# A nanobody against the N-terminal domain of an M17 aminopeptidase

The target is a Sphingomonadaceae protein annotated as containing a peptidase M17 leucyl aminopeptidase N-terminal domain, and the sequence may cover only one domain. The site spans its N-terminus, adjacent strands, several loops and a few helical residues.

Target sequence: MLMNEVGSAFGVSVDVAAWDAAGAEVELSCAGVFSREAGSAPLAGGLAHLDAVLSGRLTELRRDGVFTGRTGECLLVPTPPGGVHADALLLVGLGDPDGWSTERLRRAMRAATEIALATGAKSAAFAPGMLDSGITPEGTTGAPASLVAGLTDALRARSRLIDLGLAEPAMLQRWVFDVGAARLSAATQQFGDQLIRQAD

Starting nanobody: QVQLQESGGGLVQPGGSLRLSCIASGRTSGLGFMGWFRQVPGKERTFVSGIDLKTDFPYYVNSVKGRFTISRDRAKNTVYLQMNSLKPEDTAVYYCAALDPKSRKDYWGQGTQVTVSS

The two are predicted to dock like this:
Amino acid sequence: MLMNEVGSAFGVSVDVAAWDAAGAEVELSCAGVFSREAGSAPLAGGLAHLDAVLSGRLTELRRDGVFTGRTGECLLVPTPPGGVHADALLLVGLGDPDGWSTERLRRAMRAATEIALATGAKSAAFAPGMLDSGITPEGTTGAPASLVAGLTDALRARSRLIDLGLAEPAMLQRWVFDVGAARLSAATQQFGDQLIRQAD
Amino acid sequence: QVQLQESGGGLVQPGGSLRLSCIASGRTSGLGFMGWFRQVPGKERTFVSGIDLKTDFPYYVNSVKGRFTISRDRAKNTVYLQMNSLKPEDTAVYYCAALDPKSRKDYWGQGTQVTVSS
């Protein structure tokens, strides 16, 4: 399976998919981007694809300081080129790769989800970007837990605001975690398990 | 709605080459991704290589980088996997797969056997 439904949270269906930030067929595609690549590694995989579609502009935006990649920094790209399948792209900062821990994904994911909610997106996706930026496979441990936690943090907060009359009902219906095709089977299990554990 | 047909499998010696083909037919205009998975008996299917159908960007699992090349012929709705420097561990049934991301449907071929033995 190239796309698997793994559960739901607060009325939002959750999938994992064998695609990347450029290839995600959603209204808002979110990409996790470090302030720099780990070590001397070049961008790889899905982030390399994204930067190629952007004609090097991801790298340029960091060089120019328009998007620094600081933890939780967001830059909305409302009119991405046609090689981005989504209607809009969100760059989400993961910080400096030195001392990296997947706990940082929780804040990044919450920020991305809050923007998807605020912009009225009906569907969104998040590509964590860790391996694409030179993080080792060991450095990805715990990512599904942190990503689900960040998603549910934002959805829980929005649900409470709606109950209090401080927000309109959310338009968001579907969230997709962009995973590599090689890890799709494991990710299906891991995200599904985390959705069950964190269902409150 | 979409049918996938693989061809090009067979028996080769280590170091040999094969070229797999996958022809897509039916309602193919909505496909966003095509690629190859492989399966050894008793194990799950694992990803080998794929291509984004909008941008032609190729993907490879690390174990095949430099040995396998994915490409496509847009006019024929065909994706090719050129497999060079084949090793016994490449022995598997190879499946073509395609994703229609808007409908959330994926399609699979029947598989083609690749056997690498001395």

Numbering runs sequentially along each chain, with no antibody scheme. All structures and binding changes here are computed predictions, not measurements. Each candidate is made from, and compared with, the best design so far, called the template.

At the start, the nanobody's CDR2 lies against target H49 and H85, while CDR3 runs from the target's N-terminus to W19 and E25. Framework residues F37 and W108 also meet the N-terminus, and E44 and F47 reach the target from A181 to S185. Mutations always refer to the nanobody.

## 1. G32P + K54S + Y59L

G32P + K54S + Y59L is evaluated for predicted binding, and the call is unfavorable. In the template, G32 grazes target H85, K54 rests on H85 and hydrogen-bonds to the G82 backbone, and Y59 hydrogen-bonds to D20 and H49. Serine is much shorter than lysine and leucine has no hydroxyl, but the candidate cannot be placed reliably, so the cause stays open.

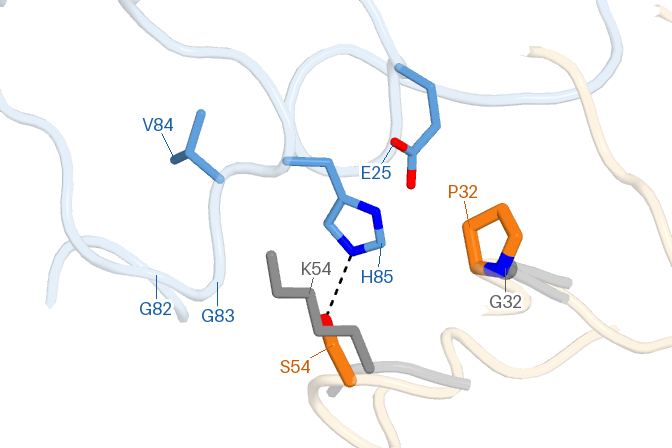
K54S and G32P near target E25, G82 and H85, with old side chains gray, new ones orange and target residues blue. Throughout, dashed lines are the polar contacts of just the one model drawn; only those that persist from model to model count as bonds in the text.

## 2. D106Y

Next to the template, the D106Y variant is predicted to bind far worse. D106, in CDR3, sits against target M1 and L2 and hydrogen-bonds to the L2 backbone. No dependable complex emerges with tyrosine, whose ring may be too bulky for that close approach to the main chain.

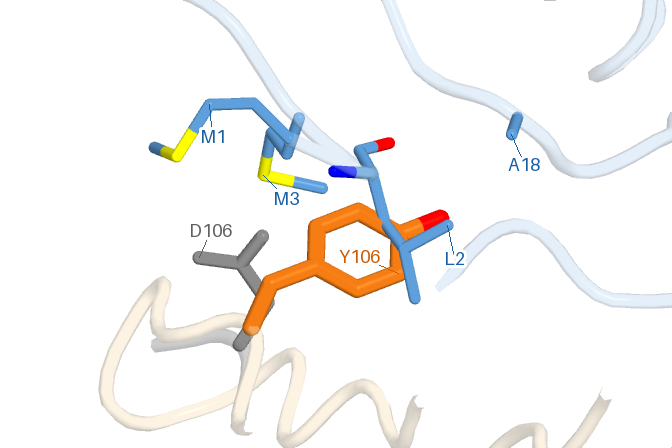
D106Y laid onto the template's pose, beside target M1, L2 and M3.

## 3. F33L

Consider F33L, which leaves predicted binding about where it is. F33, in CDR1, leans on target L2, whereas leucine only brushes A18. Further away, the hydrogen bond from nanobody E44 to target S185 also goes. Neither contact seems essential, and the template keeps F33.

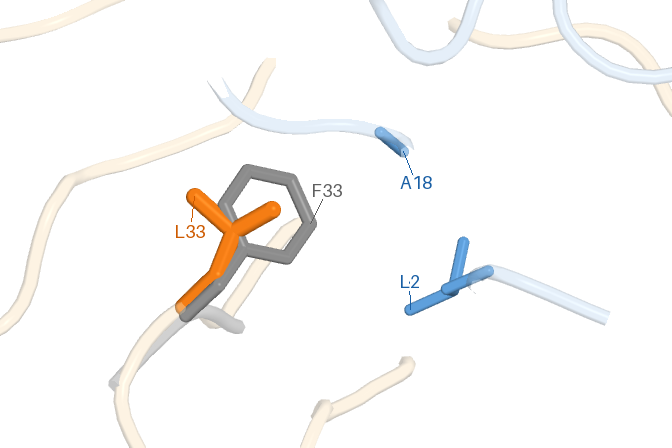
F33L with target L2 and A18.

## 4. D106E

If D106E is made, binding is expected to be compromised. Glutamate keeps the charge and adds just a methylene, yet its placement against the target is uncertain. I infer that charge alone is not enough, and that the hydrogen bond to the target L2 backbone depends on aspartate's short reach.

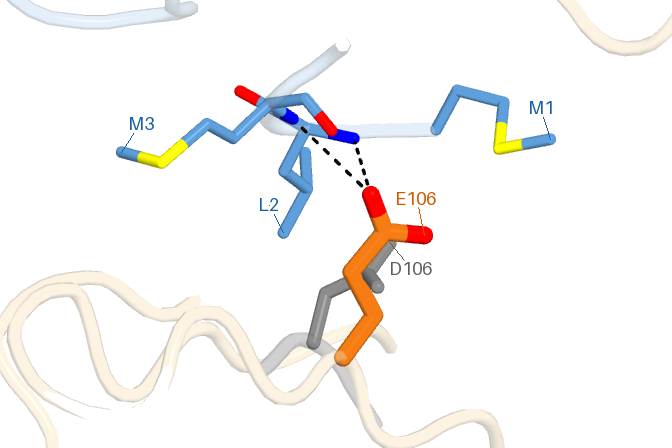
D106E beside target M1, L2 and M3.

## 5. T55H

The predicted effect of T55H on binding is strongly detrimental. T55, in CDR2, hydrogen-bonds to target H49 and nestles against G83. With histidine there is no trustworthy structure to inspect, but an imidazole plausibly needs more room than this spot offers.

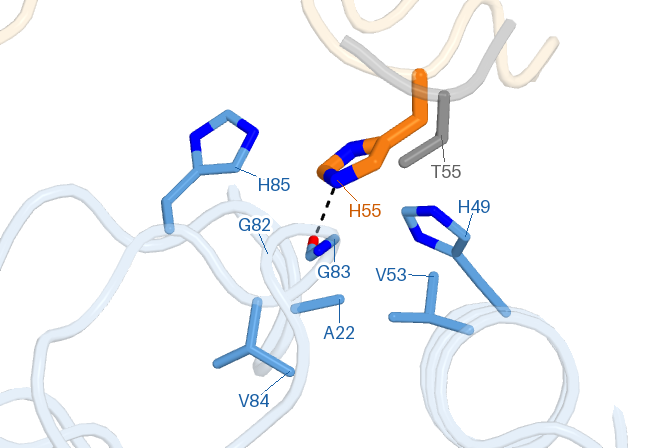
T55H among target H49, V53, G83 and H85.

## 6. D52L + K54H + F57T

For D52L + K54H + F57T, the computed verdict is strongly unfavorable. In the template, D52 touches target H49 and hydrogen-bonds to H85, K54 engages G82 and H85, and F57 covers A48 and H49. The mutations remove a carboxylate and an aromatic ring from around the two histidines. That may be costly, but the complex is ill defined and no mutation can be singled out.

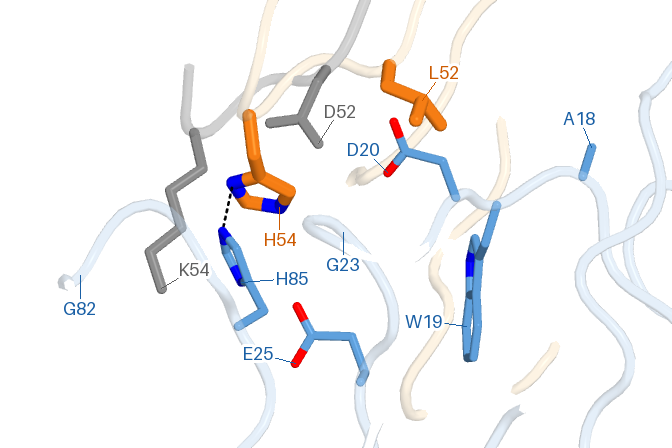
D52L and K54H near target D20, G82 and H85.

## 7. D106L

Against the template, the D106L variant is modelled as binding far worse, with no settled binding mode. Leucine is branched like aspartate, but its side chain cannot hydrogen-bond to the target L2 backbone. Together with tyrosine and glutamate, it suggests that this position needs both a short side chain and a polar tip.

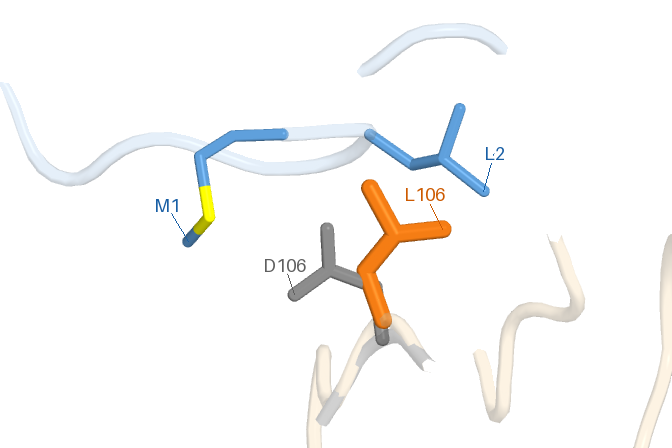
D106L superimposed on the template's pose, next to target M1 and L2.

## 8. P101G

Take P101G, which greatly improves predicted binding. P101, in CDR3, rests on target W19 and E25, while glycine instead hydrogen-bonds to E25 through its backbone. Proline has no amide hydrogen to donate, so glycine probably both supplies a donor and lets the loop settle closer.

Nanobody G32 also gains a backbone hydrogen bond to E25, and D52 now lies against H85. These gains appear to outweigh the loss of R104's salt bridge to target E5 and a new like-charge approach of nanobody D100 to E25. This candidate becomes the template.

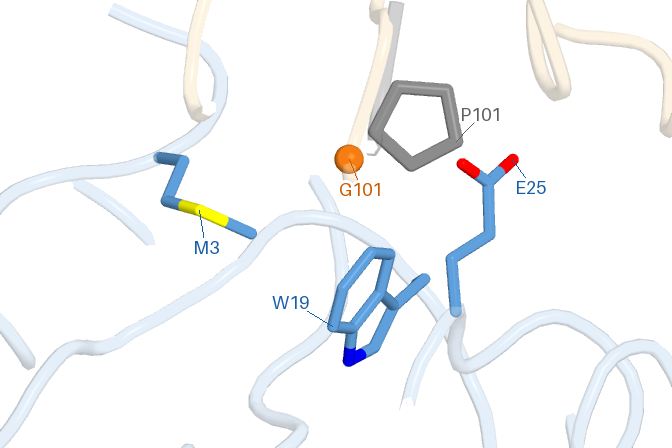
P101G with target M3, W19 and E25.

## 9. K54G + R104Y + D106E

With K54G + R104Y + D106E, predicted binding is badly compromised, and no reliable complex forms. Glycine removes the side chain resting on target H85. R104 lies along target M3 and R174, hydrogen-bonds to S13 and forms a salt bridge with D15, which tyrosine cannot do. D106E is already unfavorable alone on the earlier template, so this says little about the other two.

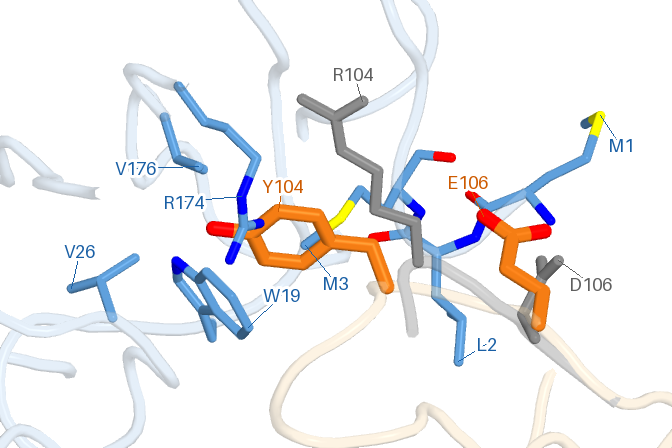
R104Y and D106E laid onto the template's pose, near target L2, M3 and R174.

## 10. F33L + K54N + D100G

The effect of F33L + K54N + D100G on computed binding is very detrimental. Removing D100 should ease repulsion from target E25, but the candidate has no convincing docking position. F33L alone is neutral on the earlier template, which leaves K54's changed contact with target H85, a floppier CDR3, or the combination as possible causes.

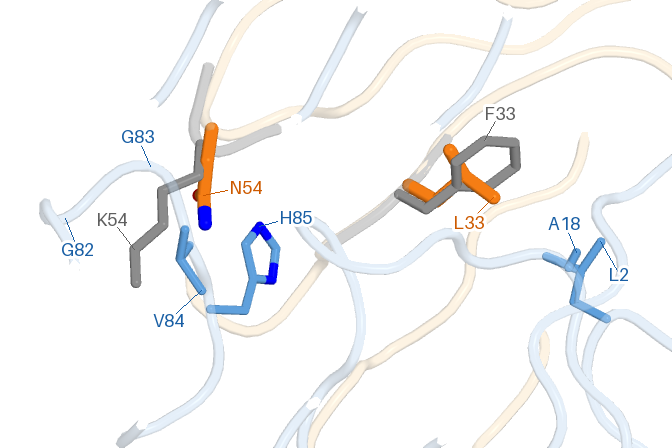
K54N and F33L with target L2, A18, G82 and H85.

## 11. G32N + K54R + G101T

G32N + K54R + G101T is assessed next, and the prediction is strongly unfavorable. The new contacts look attractive: N32 hydrogen-bonds to target E25, R54 forms a salt bridge with E25 and hydrogen-bonds to the G82 backbone, and T101 touches M3, W19 and E25.

However, the backbone hydrogen bonds to E25 from nanobody positions 32, 101 and 102 all disappear, as does D52's packing against H85. My reading is that the added side chains hold E25 away from the main chain and make a poor substitute for it.

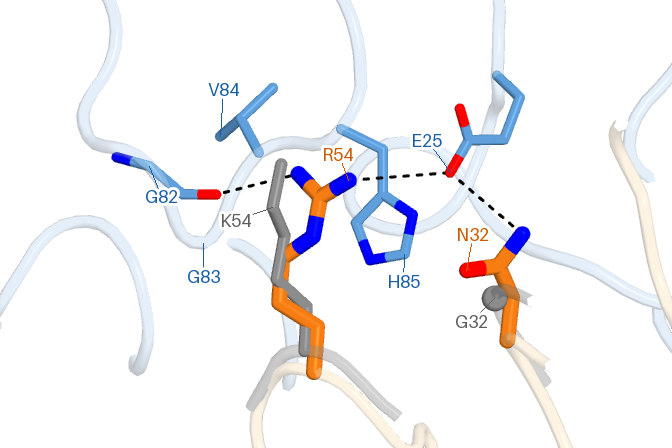
K54R and G32N around target E25, G82 and H85.

## 12. G30F + Y59I + K102R

Compared with the template, the G30F + Y59I + K102R variant is predicted to bind better. Position 30 only skims target E25, before and after. I59 gives up tyrosine's hydrogen bonds to D20 and H49, keeping just a light touch on D20.

R102 retains the backbone hydrogen bond to E25 and now lies against that residue, while adding a hydrogen bond to the H85 backbone and a salt bridge with D87. Nanobody G101 gains a backbone hydrogen bond to target R174, and G32 loses its bond to E25. The guanidinium, well suited to bridging carbonyls and carboxylates, is the likeliest contributor, though no variant isolates it. All three mutations enter the template.

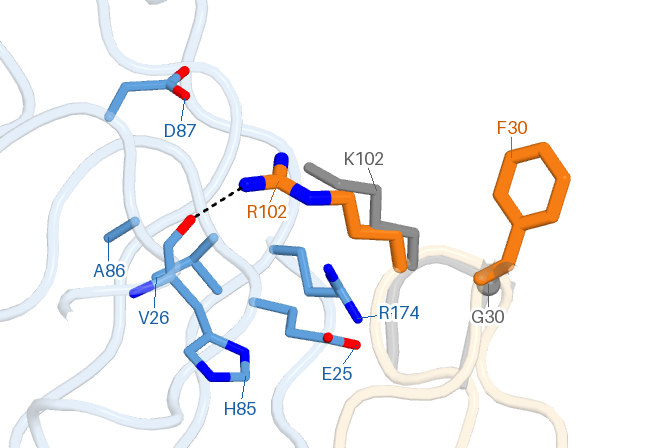
K102R and G30F near target E25, H85, D87 and R174.

## 13. L31F + K54N + F57H

Consider L31F + K54N + F57H, which is expected to weaken binding. Position 31 stays at the fringe of target E25. N54 adds hydrogen bonds to H85 and the G82 backbone, and nanobody G32 regains its bond to E25. Meanwhile H57 keeps target H49 but loses A48, and framework F47 loses A182. The lost nonpolar contact may matter more than the added hydrogen bonds, though the contacts do not settle it.

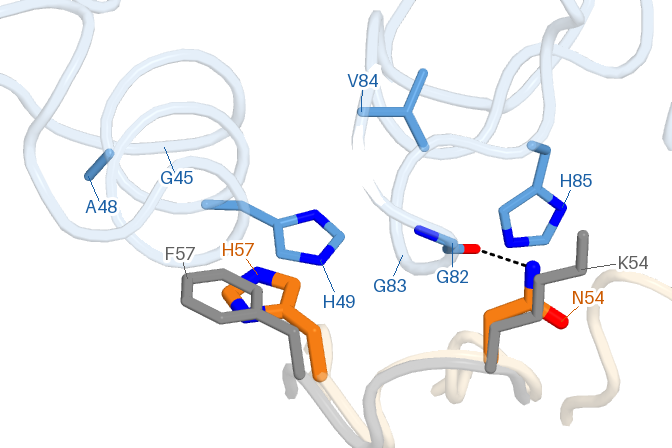
K54N and F57H with target A48, H49, G82 and H85.

## 14. G32N + F57Y + G101P

If G32N + F57Y + G101P is introduced, modelled binding suffers greatly. N32 hydrogen-bonds to the target G23 backbone, and Y57 keeps H49 but loses A48. P101 again rests on W19 and E25, forfeiting glycine's backbone hydrogen bonds to E25 and R174.

Several starting contacts return, including R104's salt bridge to target E5, while D52 stops packing against H85. This largely reverses candidate 8, so the proline is the main suspect.

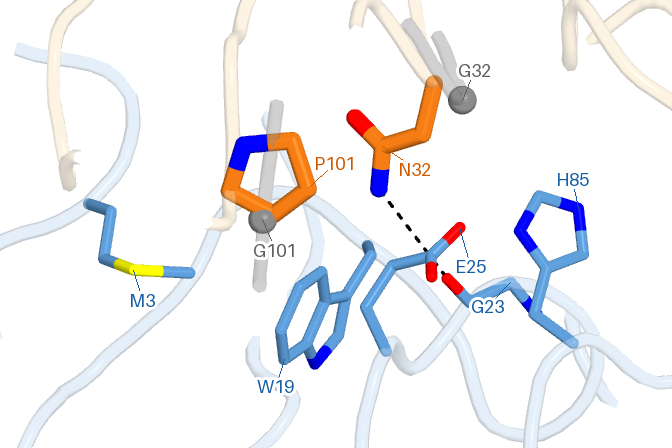
G101P and G32N near target W19, G23 and E25.

## 15. I59M + D100V + R102F

The predicted effect of I59M + D100V + R102F is strongly detrimental, and the binding mode becomes uncertain. I59 has little contact to lose, and valine removes a charge close to target E25. Phenylalanine cannot reproduce R102's bonds to target D87 and the H85 backbone, a plausible but unproven explanation.

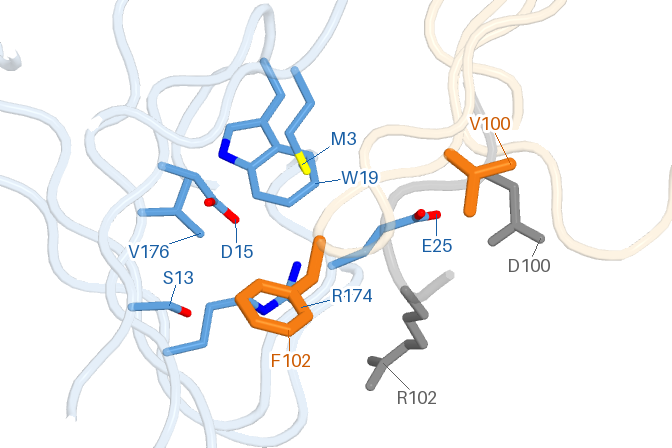
R102F and D100V overlaid on the template's pose, near target W19, E25 and R174.

## 16. T55S

T55S is evaluated for predicted binding, and the call is about neutral. Serine keeps the hydrogen bond to target H49 but, lacking the methyl, loses contact with V53 and G83. Nanobody F57 picks up target A52, and nanobody D52 no longer sits close to the like-charged D20. Set beside T55H, this suggests that a small hydroxyl side chain suffices. The template keeps T55.

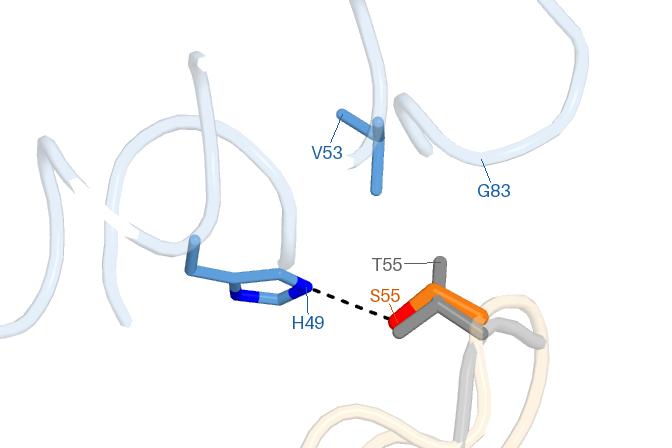
T55S with target H49, V53 and G83.

## What this target wants

The best design is candidate 12, carrying G30F + Y59I + P101G + K102R. Its interface is confidently modelled, and it is predicted to bind far better than the start.

Final nanobody: QVQLQESGGGLVQPGGSLRLSCIASGRTSFLGFMGWFRQVPGKERTFVSGIDLKTDFPIYVNSVKGRFTISRDRAKNTVYLQMNSLKPEDTAVYYCAALDGRSRKDYWGQGTQVTVSS

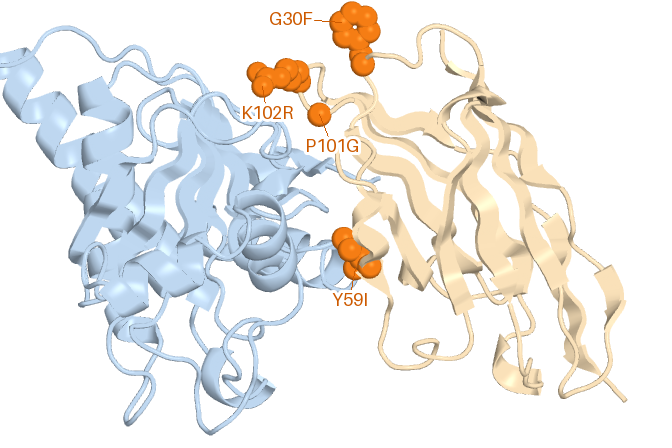
The final complex, with the target pale blue, the nanobody pale orange and side chains that differ from the start as orange spheres.

The predictions favor a CDR3 that presents its backbone to target E25 and R174. Glycine at nanobody position 101 is the clearest gain, and arginine at 102, reaching target H85 and D87, probably adds to it. Position 106 favors aspartate against the target L2 backbone, over glutamate, leucine or tyrosine. R104 pairs with target D15 and L99 covers L2 and W19, though neither is tested alone.

In CDR2, the predictions favor threonine or serine at 55, facing target H49. With less certainty, they favor keeping D52 and K54 against H85, and F57 over A48 and H49. The F33 ring and the Y59 hydrogen bonds appear dispensable, while the framework contacts from F37, F47 and W108 are never varied.

The main things to avoid are proline at 101, bulk at 55 and replacing D106. Extra side-chain contacts around target E25 also deserve suspicion when they displace backbone hydrogen bonds.